Nanobody edits against a bacterial nucleotidyltransferase

Target nucleotidyltransferase sequence: MFGLDDKEIQAIKVVLNSNNITKSIVFGSRAKGNYKKSSDVDIAIIGNERKIAYQLNEEGNLPYFFDIINLQKITNKNLLAHIDRVGKEI

Starting nanobody (VHH) sequence: EVQLVESGGGVVQPGGSLRLSCAASGFDSIVRYTYWYRQAAGIERELIASILLRVLREYVDSVKGRFTISRDNSENTMYLQMNSLRAEDTGLYYCARGDALQPDLGLQPPAENLYWGQGTLVTVSS

The site combined the target's helical residues, including Leu71, Leu80 and Asp84, with strand residues such as Lys23 and Ile25. The binder's CDR1 loop lay against the helices, while CDR2 spanned both regions. Numbering runs sequentially along each chain, without an antibody scheme.

All structures and binding changes here were computed, not measured. Each round edited the reference, meaning the best design so far, and was compared with it.

1. L53I and D104L changed the binder's Leu53 in CDR2, which rested on target Ile83 and Asp84, and Asp104 in CDR3, which grazed target Gln72. Predicted affinity turned out lower. Ile53 met target Ile25 in place of Ile83, and binder Val55 left target Gly87. Branching nearer the backbone may have disturbed the fit of CDR2.

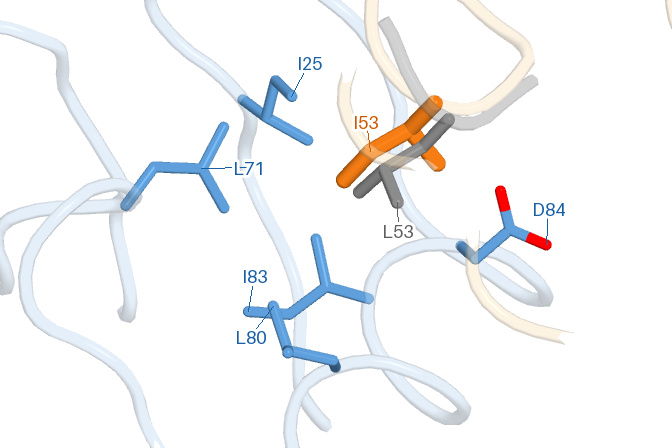
L53I near target Ile25, Ile83 and Asp84, with the old side chain gray, the new one orange and target residues blue. Throughout, dashed lines are the polar contacts of just the one model drawn; the text counts only contacts that most of the models share.

2. R54K accompanied D104L. In CDR2, Arg54 held target Asp84 through packing, hydrogen bonds and a salt bridge. The pair made predicted binding about the same, and the reference stayed. Lys54 kept all but the salt bridge, suggesting that this charge pairing was dispensable, while Leu104 found no lasting partner.

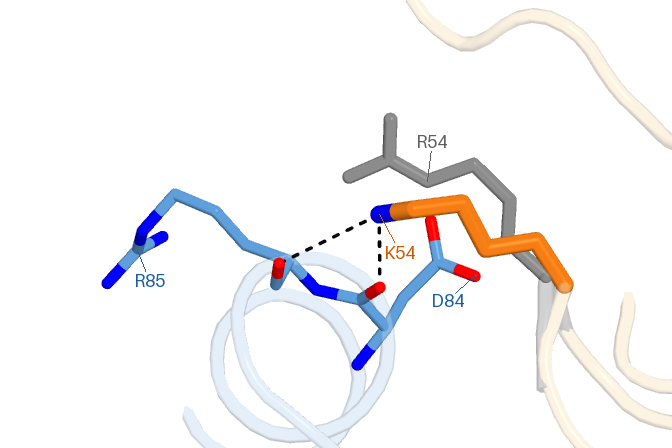
R54K beside target Asp84 and Arg85.

3. R32S and V55W replaced CDR1's Arg32, which hydrogen-bonded to the target backbone at Leu71 and Ile74, and CDR2's Val55, which nestled against target Ile25, Gly87 and Lys88. Predicted affinity was severely compromised. No reliable binding arrangement emerged. Serine may have been too short, tryptophan too bulky, or both.

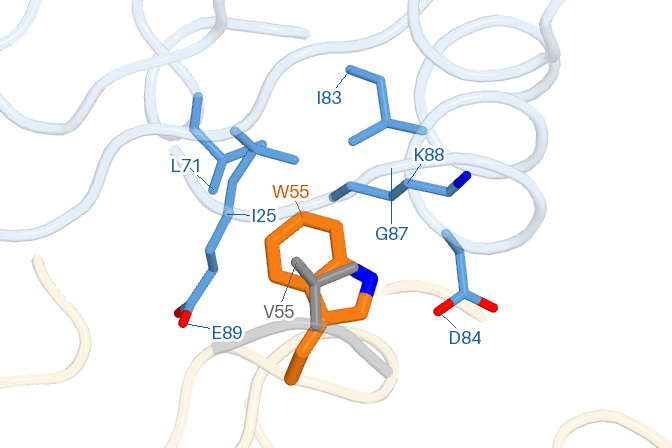
V55W among target Ile25, Gly87 and Lys88.

4. L52V and P103T altered CDR2's Leu52, which leaned on target Leu71, and CDR3's Pro103, which brushed target Gln72. With these edits the complex was expected to be more stable, and it became the reference. Val52 packed against target Lys23, while binder Ser29, Ile30 and Arg54 gained contacts with target Lys77, Asp84 and Arg85, respectively. Either edit may have let the loops settle closer.

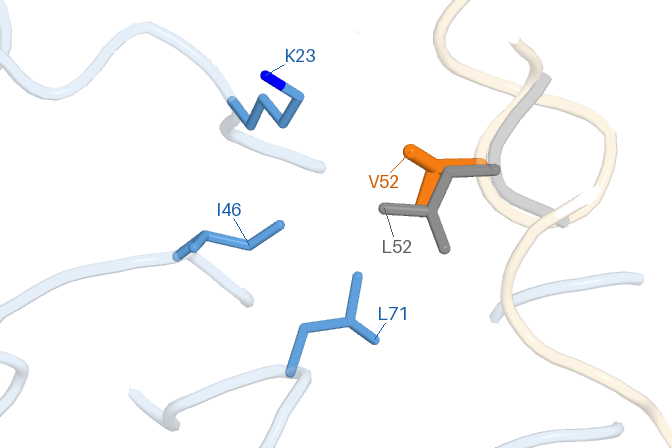
L52V near target Lys23, Ile46 and Leu71.

5. Y33V and T103N changed CDR1's Tyr33, in faint contact with target Ile46 and Gln72, and binder Thr103, also skimming Gln72. Computed affinity came out lower. Asn103 still grazed the target, but Val33 had no steady contact, and the recent gains at target Lys77 and Arg85 disappeared. The tyrosine ring may have helped position the loops.

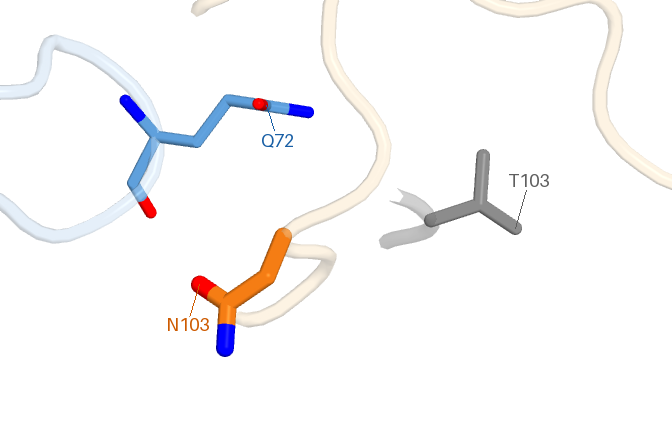
T103N near target Gln72, with the old binder laid onto the new pose.

6. L53R and L56E put charges into CDR2, where Leu53 touched target Ile83 and Asp84, and Leu56 lay across target Lys23, Ile25 and Glu89. The edits made modelled binding far weaker. The binder could not be placed with confidence. Although opposite charges were nearby, burying charged groups in these packed positions was probably costly.

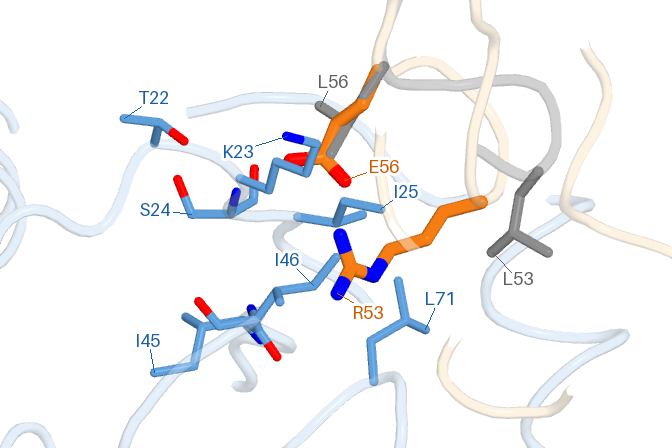
L53R and L56E laid onto the earlier pose, near target Lys23, Ile25 and Leu71.

7. R32T and Y33N shortened binder Arg32, which bonded to the target backbone and lay on target Leu80, and its lightly engaged neighbor Tyr33. Predicted affinity was compromised. Neither new residue kept a steady contact, and the binder shifted, bringing its Val31 onto target Leu80, Ala81 and Asp84. That packing may have partly offset the contacts lost along CDR1.

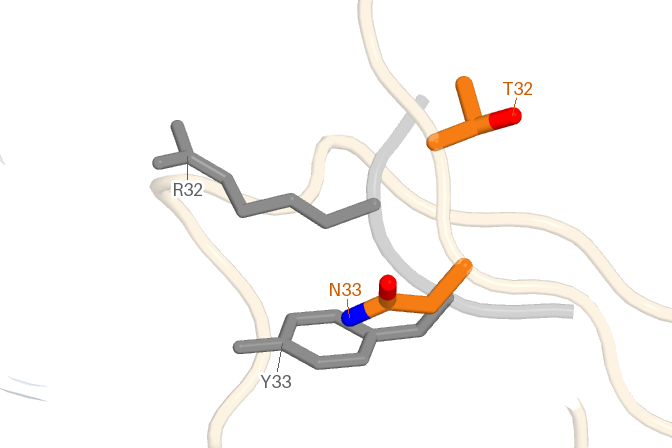
R32T and Y33N, with the old binder laid onto the new pose and no target residue close enough to draw.

8. R32G and R54G removed the binder side chains that reached the target backbone at Leu71 and Ile74, and at Asp84 and Arg85. The resulting complex was predicted to be much less stable. The binder moved, Gly32 lost hold, and Gly54 kept only its backbone hydrogen bond to target Asp84. Missing side chains and floppier loops could both have contributed.

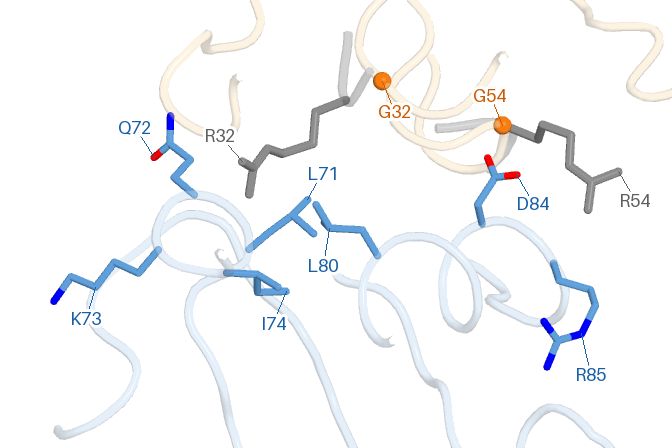
R32G and R54G near target Leu71, Ile74, Asp84 and Arg85.

9. R32G and L53T took away binder Arg32's reach to the target backbone and put a small polar residue where Leu53 met target Ile83 and Asp84. Predicted affinity proved far lower. With no dependable structure to inspect, one plausible reading was that CDR1 and CDR2 had loosened together.

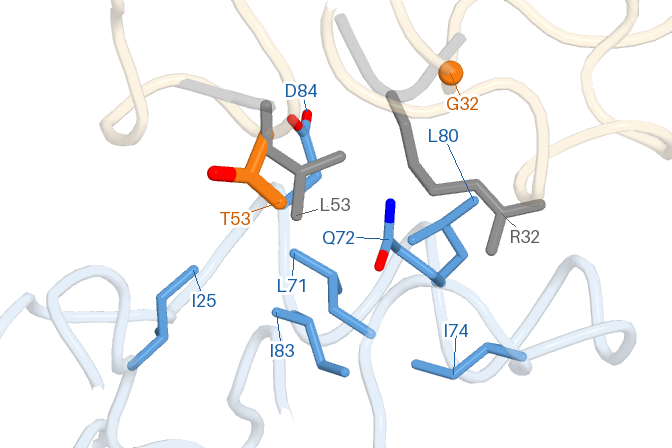
L53T and R32G near target Leu71, Ile74, Ile83 and Asp84.

10. R32P and Y33L replaced binder Arg32, bonded to target Leu71 and Ile74, and Tyr33, at the edge of target Ile46 and Gln72. They made computed binding much weaker. Pro32 merely brushed target Leu80, and Leu33 had no stable partner. Proline cannot donate arginine's hydrogen bonds and may also have strained the loop.

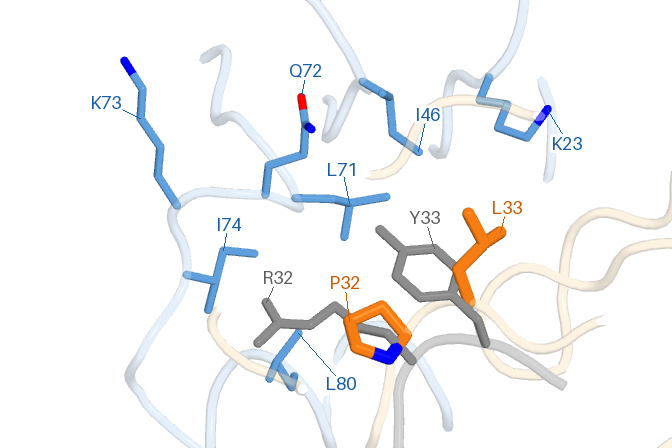
R32P and Y33L near target Ile46, Leu71, Gln72 and Leu80.

11. L53D and R54K changed the binder's Leu53 and Arg54, which both engaged target Asp84. Modelled affinity was heavily compromised, and the binder's placement was uncertain. Since Lys54 had been tolerated in round 2, Asp53 was the likelier cause, bringing a negative charge beside the target's nonpolar Ile83 and acidic Asp84.

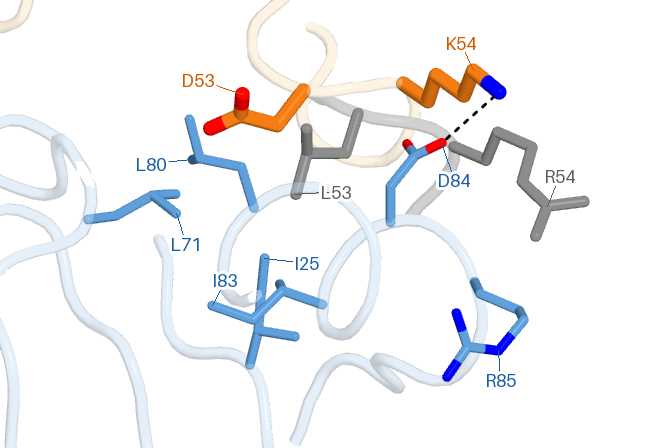
L53D and R54K beside target Ile83, Asp84 and Arg85.

12. S29H and L56I altered CDR1's Ser29, against target Lys77, and CDR2's Leu56, against target Lys23, Ile25 and Glu89. With both, the complex was expected to be more stable, and it became the reference. Ile56 kept those partners, while His29 only grazed Lys77. Binder Leu53 gained target Leu80, and CDR3's Leu101 gained target Ile46, so the benefit may have come from subtle repacking.

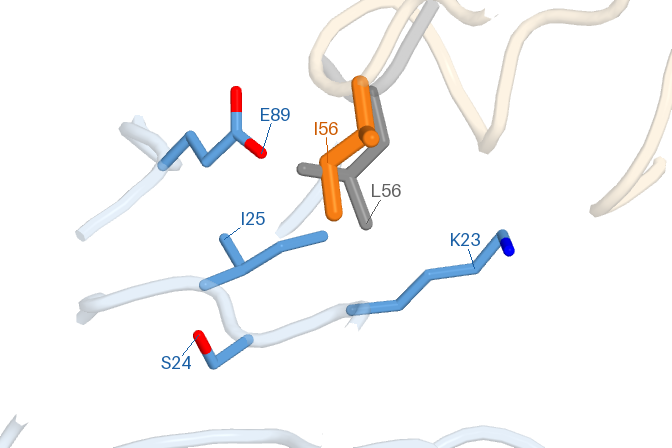
L56I against target Lys23, Ser24, Ile25 and Glu89.

13. Y33T and D99T changed binder Tyr33, by now packed against target Ile46 and hydrogen-bonded to Gln72, and CDR3's Asp99, which skimmed that same glutamine. Predicted affinity turned out far lower. Neither threonine held a contact, and binder Ile30 left target Ala81 and Asp84. Threonine probably could not span the distance that tyrosine had.

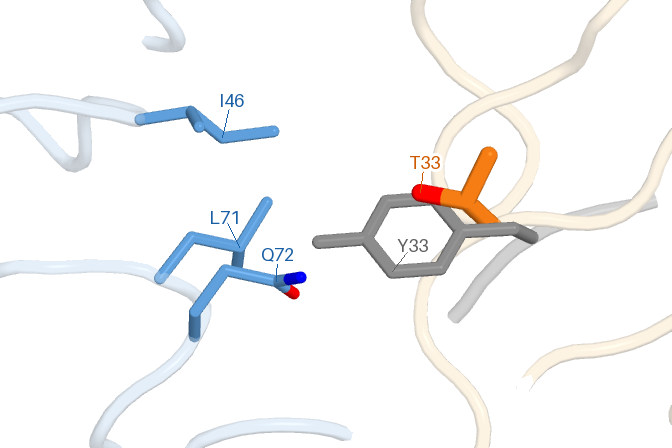
Y33T near target Ile46, Leu71 and Gln72.

14. R32D and R54N exchanged the binder arginines that bonded to the target backbone at Leu71, Ile74 and Asp84. This made predicted binding far weaker, with no trustworthy arrangement of the complex. Both replacements were probably too short, and aspartate cannot normally donate hydrogen bonds to backbone carbonyls.

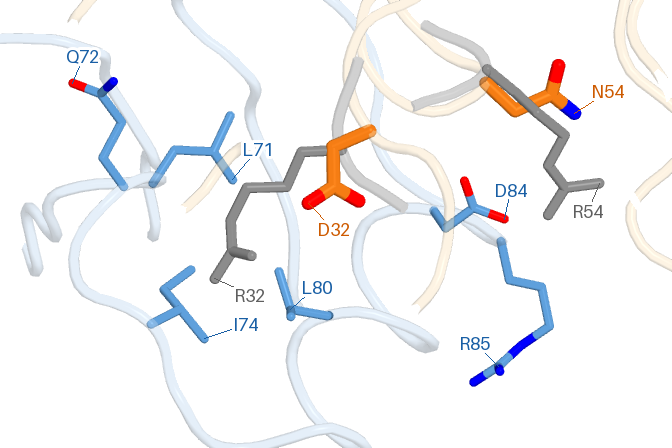
R54N and R32D near target Leu71, Ile74 and Asp84.

15. R32W and I56M replaced binder Arg32, at target Leu71, Ile74 and Leu80, and Ile56, on the target's strands. Computed affinity was badly compromised, and no convincing pose formed. Tryptophan's bulk was probably a poor substitute for arginine's flexible polar reach, though methionine's share could not be separated.

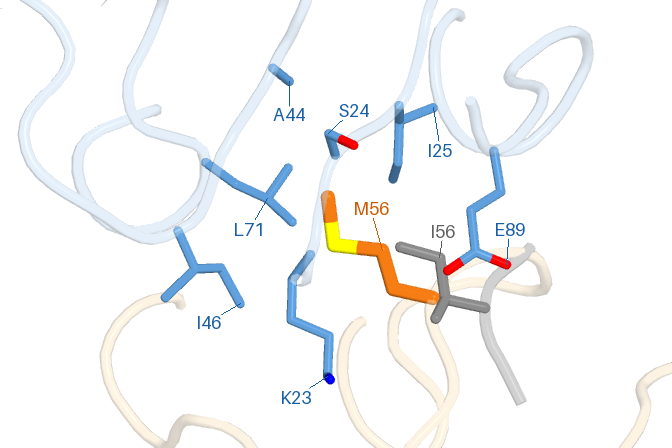
I56M near target Lys23, Ile25 and Glu89.

16. I30V and E58N trimmed CDR1's Ile30, against target Ala81 and Asp84, and neutralized CDR2's Glu58, salt-bridged to target Lys23. The edited complex was predicted to be more stable and became the reference. Val30 kept its partners, while Asn58 hardly reached Lys23. Binder Asp28 formed a salt bridge with target Lys77, and binder Arg54 traded its own for contacts with target Arg85. A smaller residue at position 30 may have seated CDR1 more snugly.

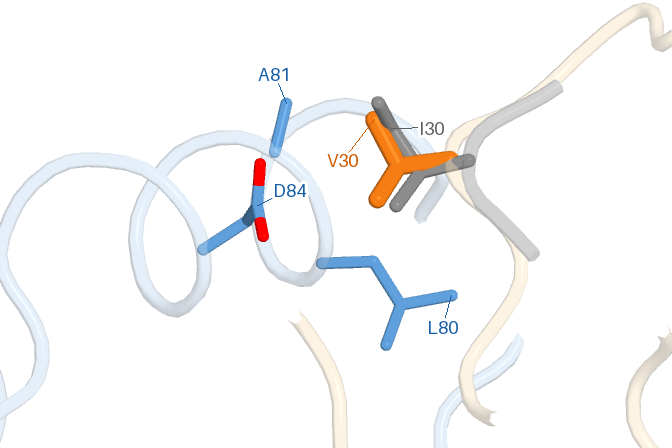
I30V beside target Leu80, Ala81 and Asp84.

17. Y33L and I56L changed binder Tyr33, on target Ile46 and Gln72, and Ile56, on target Lys23, Ser24, Ile25 and Glu89. Modelled affinity came out far lower. Leu56 kept all but Ser24, whereas Leu33 lost its hold, and the salt bridge to target Lys77 vanished. Losing tyrosine's ring and hydroxyl seemed the larger problem.

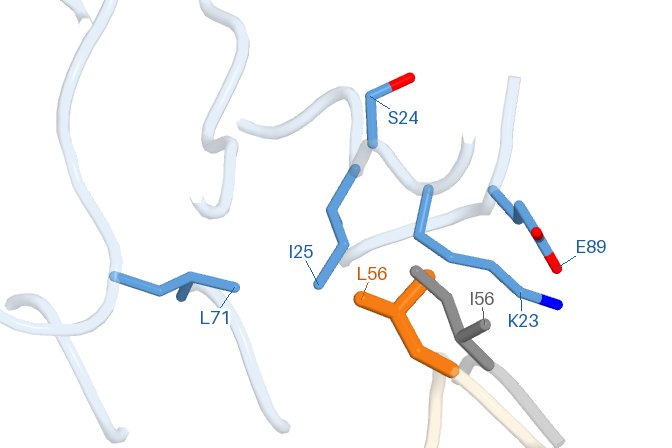
I56L against target Lys23, Ser24, Ile25 and Glu89.

18. V55G and L101I altered binder Val55, tucked against target Ile25 and Gly87 through Glu89, and Leu101, resting on target Ile46. With these edits the complex was expected to be much less stable. Its geometry was unresolved, but glycine may have left a gap and loosened CDR2, with Ile101 possibly adding to the cost.

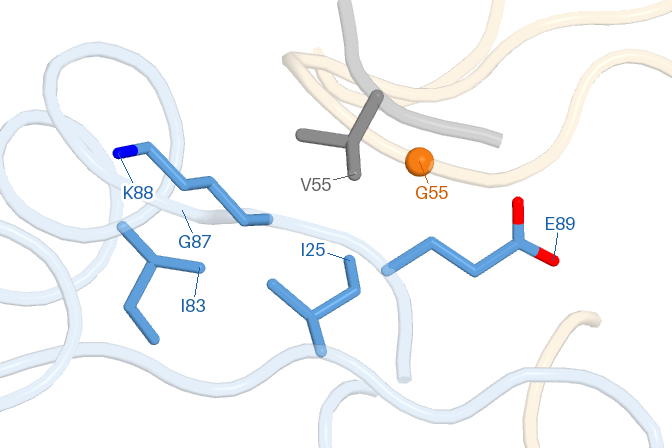
V55G laid onto the earlier pose, near target Ile25, Gly87, Lys88 and Glu89.

The best design came from round 16. It carried L52V, P103T, S29H, L56I, I30V and E58N, and its predicted binding was far better than that of the start.

Final sequence: EVQLVESGGGVVQPGGSLRLSCAASGFDHVVRYTYWYRQAAGIERELIASIVLRVIRNYVDSVKGRFTISRDNSENTMYLQMNSLRAEDTGLYYCARGDALQTDLGLQPPAENLYWGQGTLVTVSS

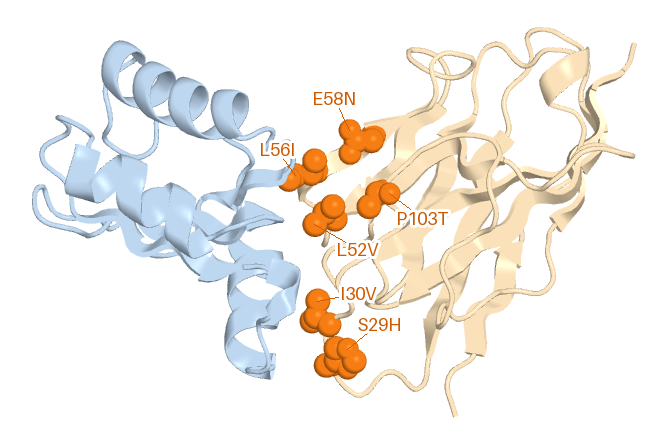
The final complex, with the target pale blue, the binder pale orange and side chains that differ from the start as orange spheres.

Against the target's helical region, the predictions favored a binder with long hydrogen-bond donors. Binder Arg32 reached the target backbone at Leu71 and Ile74, and Tyr33 bridged target Ile46 and Gln72. Every variant replacing either fared worse. Binder position 54 suited a long basic side chain beside target Asp84, with lysine tolerated in one pairing and the salt bridge apparently optional. Binder Asp28 and framework Arg71 supplied complementary charges for target Lys77 and Asp84.

Around those polar contacts, the predictions favored compact aliphatic side chains on the binder: Leu53 at target Ile83, Val55 and Ile56 at target Ile25, and supporting packing from Val30, Val52 and Leu101. They disfavored variants with charges at binder positions 53 and 56, glycine at 32, 54 or 55, or tryptophan at 32 or 55. Because the edits came in pairs, each single-position preference remained an inference, firmest at positions 32, 33 and 53, where varied replacements pointed the same way.